# Mutating a nanobody against a DCD domain-containing protein

The target was a DCD domain-containing protein from Planctomycetota.

Target sequence: MTSQTFIFECSSSTYLDCVEKNLFGSNKPWPLEIKTGDYLLLHHYEIGGLLGLWQATSNGGKNLVPKVWGGKFPYQVKVKLVIPKVTDVPKSVLKKLGIDAAIGRFDNCVDEDTAEDLIRSLLGAAS

Starting nanobody, numbered sequentially like the target: DVQLVESGGGLVQPGGSLRLSCAASESIPNLFLVAWYRQGPGEQRELVAVIFRSGSTVYADSVKGRFTISRDNAKNMVYLLMSNLRPEDTAVYYCNRLQSEPWGQGTQVTVSS

Backbone model:
Amino acid sequence: MTSQTFIFECSSSTYLDCVEKNLFGSNKPWPLEIKTGDYLLLHHYEIGGLLGLWQATSNGGKNLVPKVWGGKFPYQVKVKLVIPKVTDVPKSVLKKLGIDAAIGRFDNCVDEDTAEDLIRSLLGAAS
Amino acid sequence: DVQLVESGGGLVQPGGSLRLSCAASESIPNLFLVAWYRQGPGEQRELVAVIFRSGSTVYADSVKGRFTISRDNAKNMVYLLMSNLRPEDTAVYYCNRLQSEPWGQGTQVTVSS
């Protein structure tokens, strides 16, 4: 089947846990759709950039690591970093995905063309 | 679940050419992307090239203009055509879905006079 690409949001207060614990999480259940091998993007909405390309090392699940983030983000997936580069994302792409600063985290599975564009930007960024 | 097997490596003189092959256990058109990596002696594995299902490609700066990644869906293969080879290109080459375990055994390319 076709791989899917998901995008997660982080802030300055949650970023280090994502990177240090190799864990992404959400307060909504959509991560339960994630399968091992799916590609994941991490967007820092305060700074406005993509922080690497990641890949799921588990299926999505509830409370894979209990009490992380005080239990606020129980729908989780274990991850590994596969492109350790950072890039800006055009605001038009962010707006189309519903992750602009006007806020609302909407659908978190990106279409294939958008995923390709974002991955290309990461691969072209200075590390 | 997808197994990618590398072949086509060998000994080649500087300035020479070599084509590496990547065979998949599943249909290549079902893979969103395939990448070539290489690892030289004592070095970290580095990304060389990516080909997306769309046919679009990305190359590391060190190989742009010399290497060409391509795919043949009918043969279920991805290729890396390496031209104008340099001693610095000596490495074990791997194809992969972007650092996805497990890695294949790789194929050795040695560029030596």

All structures and binding changes described here were computed predictions, not measurements.

## Step 1: R to Y at position 97, L to I at 98, E to D at 101

These CDR3 mutations sharply decreased predicted affinity. In the parent sequence, the binder's R97 made a backbone hydrogen bond to Y39 on a target strand, L98 lay against the same tyrosine, and E101 grazed target K80. The variant had no reliable pose, and no single mutation could be blamed.

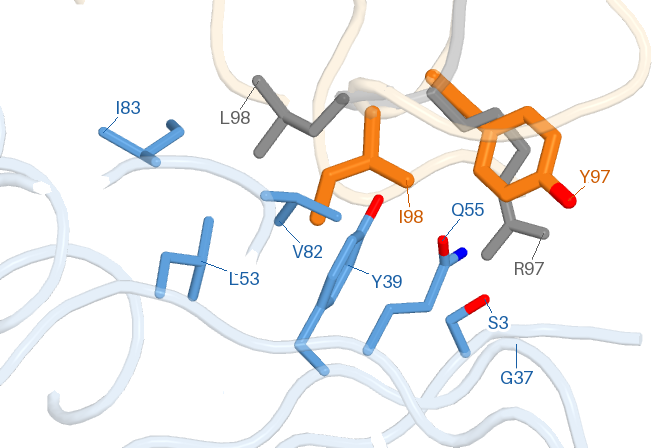
R to Y at position 97 and L to I at 98 near target G37, Y39 and L53, with old side chains gray, new ones orange and target residues blue. These views use one predicted model apiece and draw its polar contacts as dashes; the text goes by what most predictions agree on, which may be fewer bonds.

## Step 2: F to G at position 32

Predicted affinity decreased steeply with this CDR1 mutation. The binder's F32 had bridged target Y39 and the helix residues E112, A115, E116 and I119. Glycine left no convincing complex, probably because it removed a broad nonpolar surface and loosened the loop.

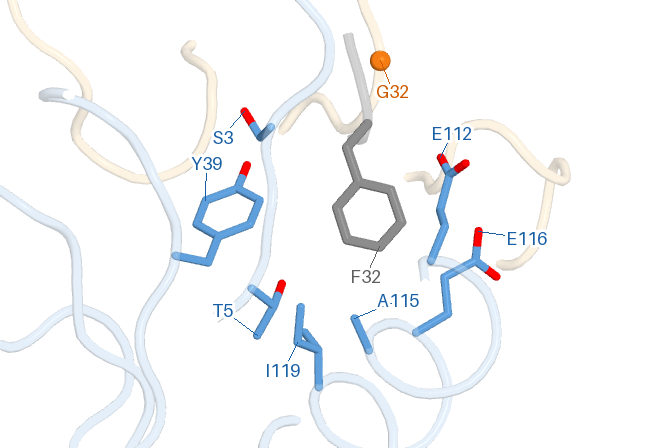
F to G at position 32, with target Y39, E112, A115, E116 and I119.

## Step 3: F to N at position 52

This CDR2 mutation caused a large decrease in predicted affinity. The binder's F52 had rested on E116 and I119 of the target helix, whereas the variant could not be placed with confidence. A small polar amide was presumably poor cover for the isoleucine.

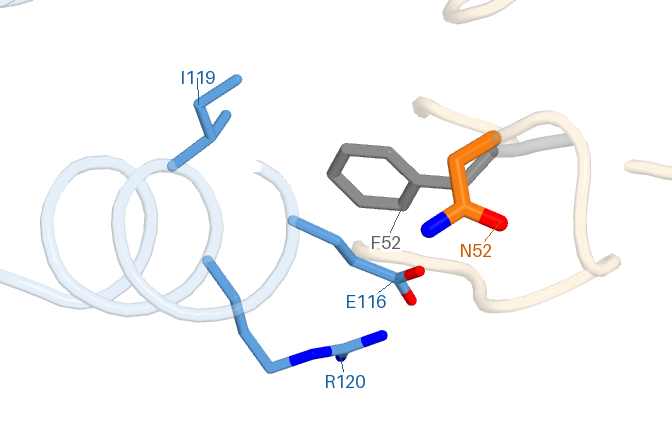
F to N at position 52, overlaid on the parent's pose beside target E116, I119 and R120.

## Step 4: F to N at position 52, S to D at 100

Again, predicted affinity decreased greatly. The binder's S100, in CDR3, had only brushed target Q55 and K80. Aspartate might have paired with that lysine, but no dependable pose emerged, and the loss of F52 had already been enough to cause that.

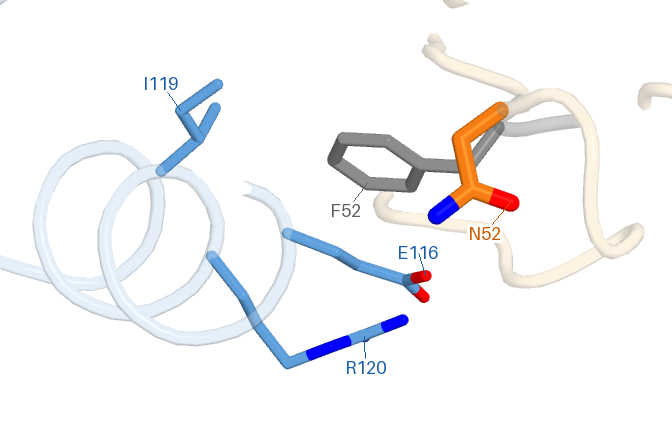
F to N at position 52, superimposed on the parent's pose near target E116, I119 and R120.

## Step 5: L to T at position 33, S to Q at 100

The pair decreased predicted affinity severely. The binder's L33, in CDR1, had leaned on target Y39, while S100 contributed little. The variant's placement was uncertain. Shorter, more polar threonine may have covered the tyrosine poorly, though it was not tested alone.

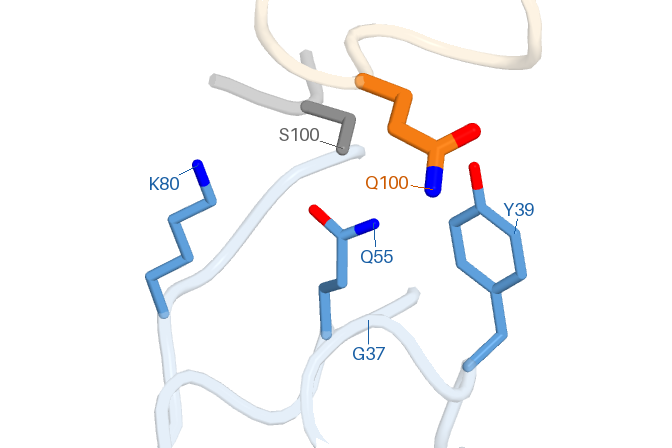
S to Q at position 100, with target G37, Y39, Q55 and K80.

## Step 6: F to Y at position 52

One added hydroxyl brought a large decrease in predicted affinity. The binder's F52 had fitted against target E116 and I119, but tyrosine gave no trustworthy pose. Taken with the asparagine result, this suggested a snug site with little tolerance for polar groups.

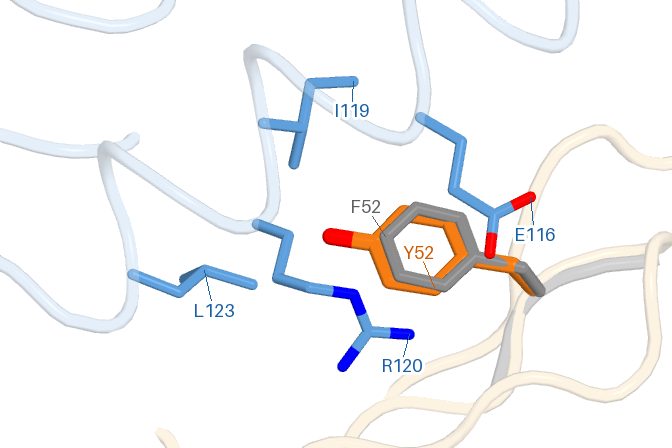
F to Y at position 52, laid onto the parent's pose by target E116, I119, R120 and L123.

## Step 7: F to L at position 32, F to V at 52, S to I at 56

Predicted affinity decreased heavily. The binder gave up both rings that lay on the target helix, along with the hydroxyl of S56 in CDR2 that bonded to target E116. No clear binding mode remained. Greasy side chains were apparently not enough, although the effects could not be separated.

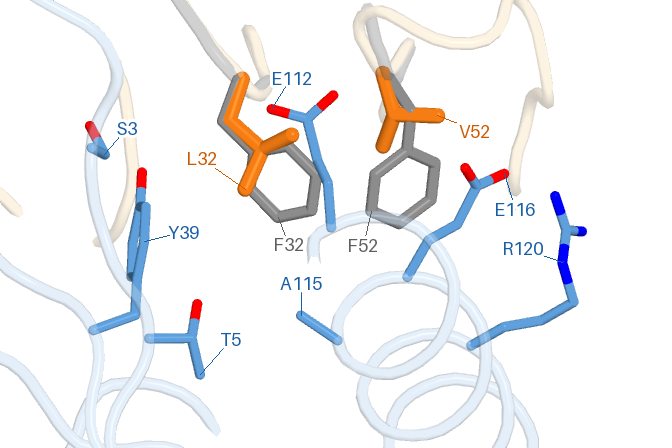
F to L at position 32 and F to V at 52, overlaid on the parent's pose near target Y39, E112, A115 and E116.

## Step 8: S to R at position 54, S to E at 56, V to Q at 58

This CDR2 set also produced a steep decrease in predicted affinity. Both binder serines had hydrogen-bonded to target E116, and V58 had sat against target R120 and L123. The complex became ill defined, perhaps because the new side chains were too long, or because E56 brought negative charge near target E116.

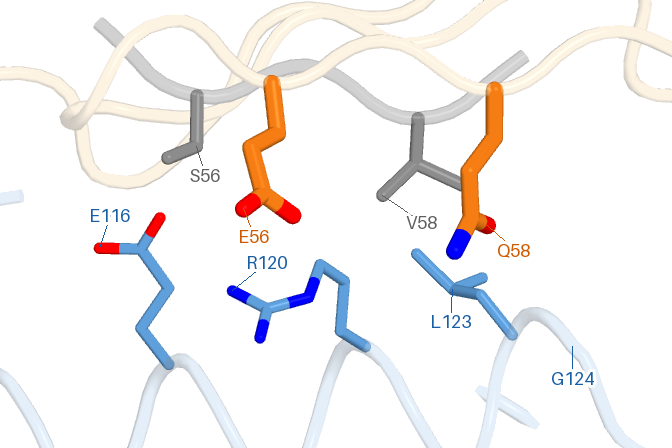
S to E at position 56 and V to Q at 58, with target E116, R120 and L123.

## Step 9: L to A at position 33, Q to D at 99, S to Q at 100

Predicted affinity decreased, though less drastically. The binder's A33 no longer reached target Y39. Its Q99, in CDR3, had made a backbone hydrogen bond to target K80 and rested on V82, whereas D99 only skimmed that strand. Q100 gained a hydrogen bond to target Y39 and contact with Q55, which seemingly did not offset the losses.

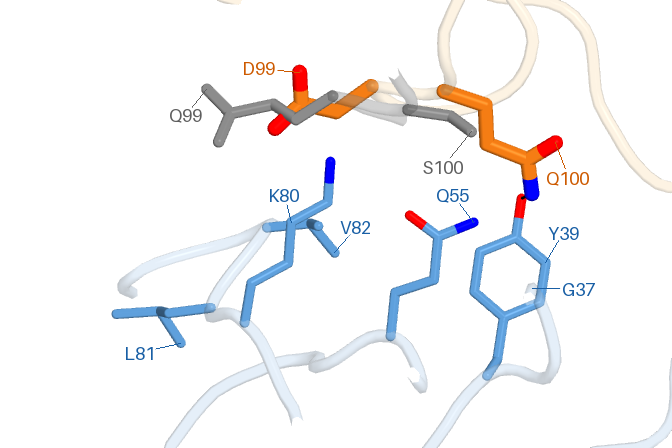
Q to D at position 99 and S to Q at 100, with target Y39, Q55, K80 and V82.

## Step 10: V to L at position 34, S to F at 100

Predicted affinity increased, and this variant became the parent sequence. Neither valine nor leucine at binder position 34, in CDR1, touched the target consistently. F100 lay against target T36 and G37, where a glycine leaves room for a ring, and the binder's F52 gained contact with target R120. The new ring was the likelier cause, but an indirect effect of L34 remained possible.

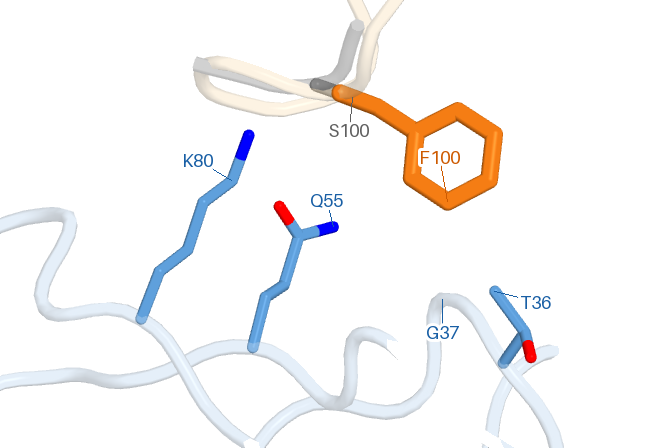
S to F at position 100, with target T36, G37, Q55 and K80.

## Step 11: F to L at position 32, F to Y at 52, F to N at 100

Against the new parent sequence, predicted affinity decreased sharply. The binder's F32 and F52 had covered the target helix and F100 had covered target T36 and G37. Replacing them left no credible pose, as tyrosine at 52 had done alone, so little could be learned about the other mutations.

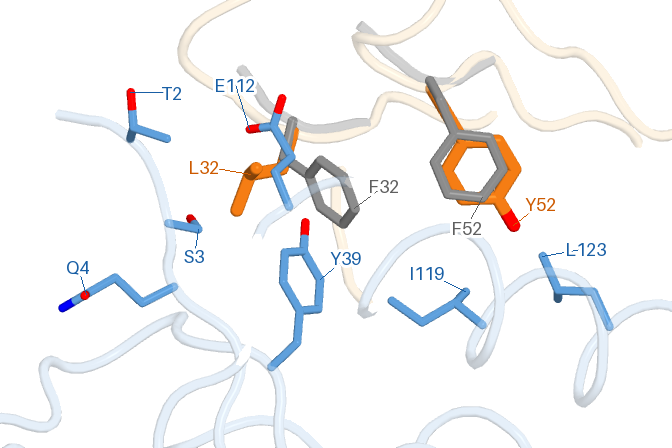
F to L at position 32 and F to Y at 52, superimposed on the parent's pose near target Y39, E112, I119 and L123.

## Step 12: S to F at position 56, R to S at 97

A large decrease in predicted affinity followed. In this parent sequence, the binder's S56 hydrogen-bonded to target E116 and R120, while R97 bonded to target S3 and, through the backbone, Y39. The variant did not dock reliably. Phenylalanine could not replace the hydroxyl's bonds, and serine lacked arginine's reach, so either might have mattered.

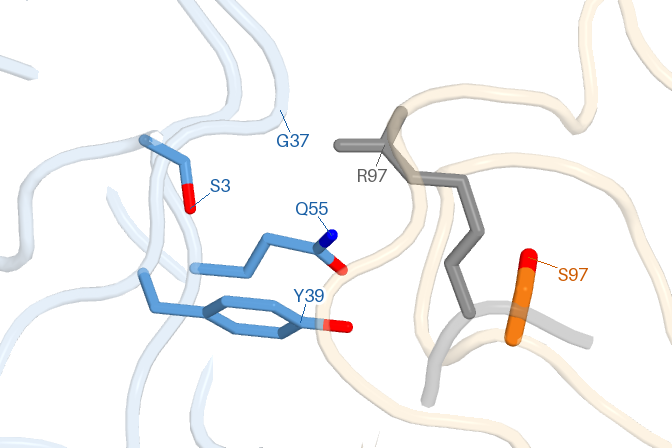
R to S at position 97, with target S3, G37, Y39 and Q55.

## Step 13: R to Y at position 97, F to L at 100

These mutations decreased predicted affinity substantially. The binder's Y97 made only glancing contact with target Y39 and Q55, losing the hydrogen bonds of R97. L100 lay on target K80 instead of T36 and G37. The binder's L98 picked up target Q55, but F52 lost R120, suggesting that a rearranged CDR3 also disturbed the fit on the helix.

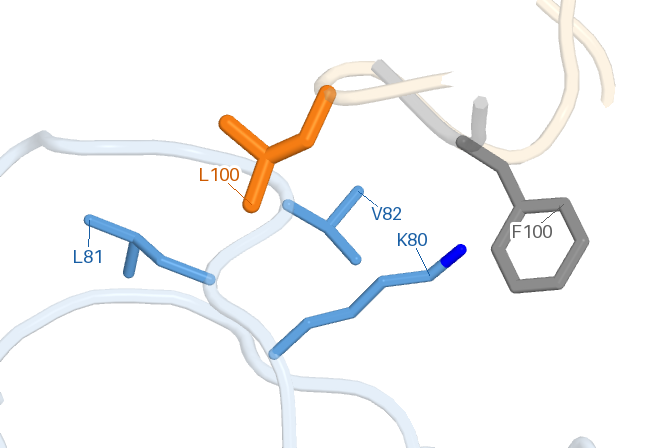
F to L at position 100, with the parent laid onto the new pose beside target K80, L81 and V82.

## Step 14: V to L at position 58

Despite the similar chemistry, predicted affinity decreased. The binder's V58 had touched target R120 and L123, but leucine kept only L123. Farther away, the binder's Q99 lost its backbone bond to target K80, while F100 gained Y39 and Q55. Compact valine probably fitted this end of the helix better.

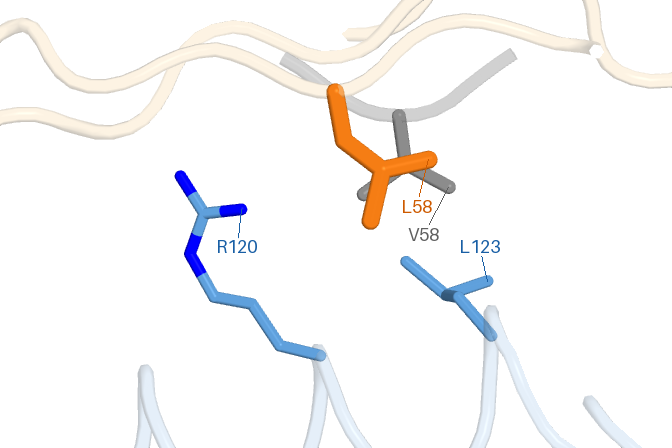
V to L at position 58, with target R120 and L123.

## Step 15: L to F at position 33

Predicted affinity decreased dramatically. The binder's L33 had nestled against target Y39, and phenylalanine yielded no well-defined complex. Since alanine and threonine had also appeared in poorer variants, the site seemed to suit a leucine-sized group, with a ring perhaps crowding it.

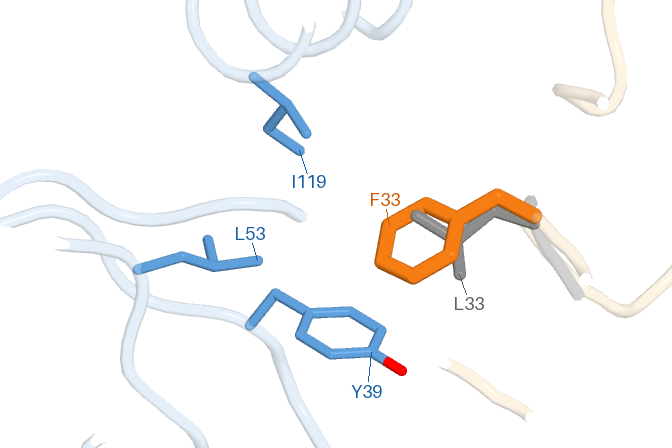
L to F at position 33, with target Y39, L53 and I119.

## Step 16: Q to G at position 99

This mutation increased predicted affinity and was carried forward. The binder's Q99 had hydrogen-bonded to target K80 and V82 and rested on the valine, which G99 merely grazed. The binder's R97 also lost its backbone bond to target Y39. However, L98 gained target I83, and F100 gained Y39 and Q55. Glycine's flexibility plausibly let its hydrophobic neighbours settle onto the strands, which aspartate would not have offered.

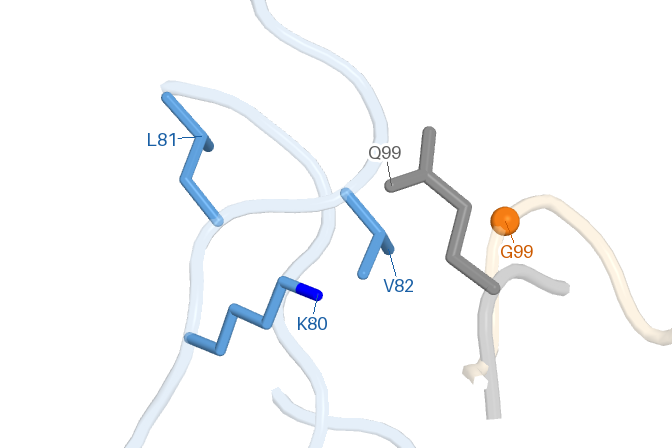
Q to G at position 99, with target K80, L81 and V82.

## Step 17: P to S at position 29, N to S at 30, S to G at 56

The combination decreased predicted affinity. In the binder's CDR1, position 29 stayed clear of the target and position 30 still just brushed target T2. G56 lost the serine's hydrogen bonds to target E116 and R120, the most direct explanation. The binder's V50 gained target L123 and R97 regained Y39, but R97, L98 and F100 lost target G37, L53 and V82, respectively.

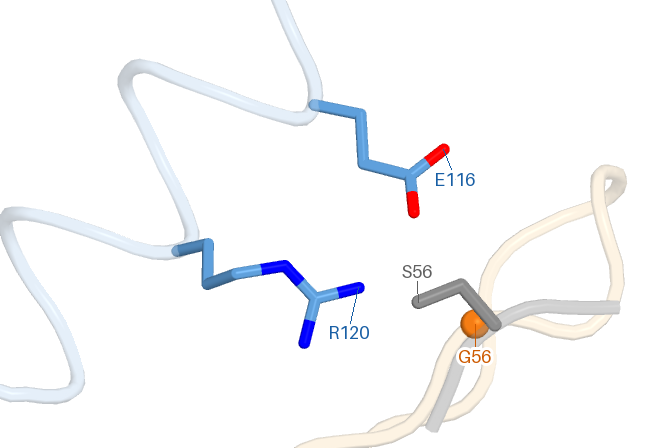
S to G at position 56, with target E116 and R120.

## Step 18: L to F at position 33, R to Y at 53, S to G at 56

Here the decrease in predicted affinity was large, and no secure pose was found. The binder's R53, in CDR2, had formed a salt bridge with target E112, which neutral tyrosine could not make. L33 had contacted target Y39, and S56 target E116 and R120. Phenylalanine at 33 had been disruptive alone, so the salt bridge's worth stayed unknown.

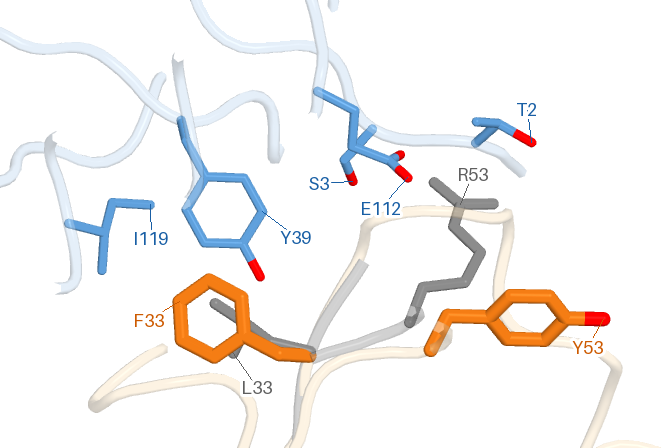
L to F at position 33 and R to Y at 53, overlaid on the parent's pose near target Y39, E112 and I119.

## Step 19: P to S at position 29, N to S at 30, L to I at 31

Predicted affinity increased, and these CDR1 mutations were kept. The binder's positions 29 and 31 made no lasting target contact before or after, and S30 only skimmed target M1 and T2, so local contacts did not explain the gain.

Elsewhere, the binder's V50 gained target L123, and L98 and G99 formed backbone hydrogen bonds to target Y39 and K80. R97 lost its bonds to target S3 and G37, and L98 left L53. A reshaped CDR1 may have reseated the binder. The same two serines had appeared in step 17, casting further suspicion on G56 there, though I31 also differed.

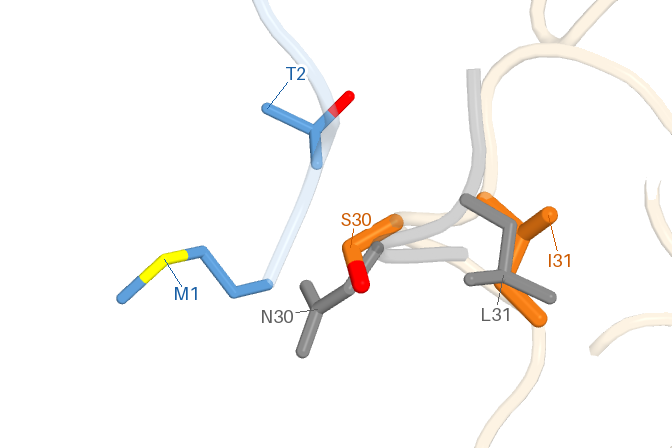
N to S at position 30 and L to I at 31, with target M1 and T2.

## The final design

The best design combined the mutations from steps 10, 16 and 19. Its predicted affinity increased greatly over the starting nanobody, and its interface was modelled with confidence.

Final sequence: DVQLVESGGGLVQPGGSLRLSCAASESISSIFLLAWYRQGPGEQRELVAVIFRSGSTVYADSVKGRFTISRDNAKNMVYLLMSNLRPEDTAVYYCNRLGFEPWGQGTQVTVSS

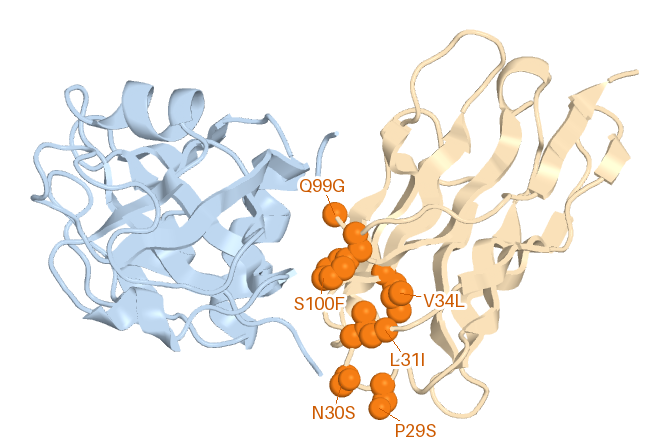
The final complex, with the target pale blue, the binder pale orange and the side chains that differ from the start as orange spheres.

## What the predictions favored

On the target helix, the predictions favored phenylalanines at binder positions 32 and 52, both covering target E116 and I119, with F32 also reaching Y39. Around them, the best design kept small hydroxyls at 54 and 56 for target E116, a backbone bond from T57 to target R120, and compact valines at 50 and 58 against target L123. R53 paired with target E112, though its importance was never isolated.

On the strands, they favored leucine at binder position 33 against target Y39, and a CDR3 with hydrophobic L98 on target V82 and I83, flexible G99 bonding through the backbone to K80, and aromatic F100 over G37 and Q55.

The clearest things to avoid were glycine at binder position 32, asparagine or tyrosine at 52, phenylalanine at 33 and leucine at 58. Replacing S56 or R97 always accompanied a decrease in predicted affinity, but only alongside other mutations. The gains came from changing CDR3 and the CDR1 residues at or beyond the interface's edge, while the side chains facing the helix stayed intact.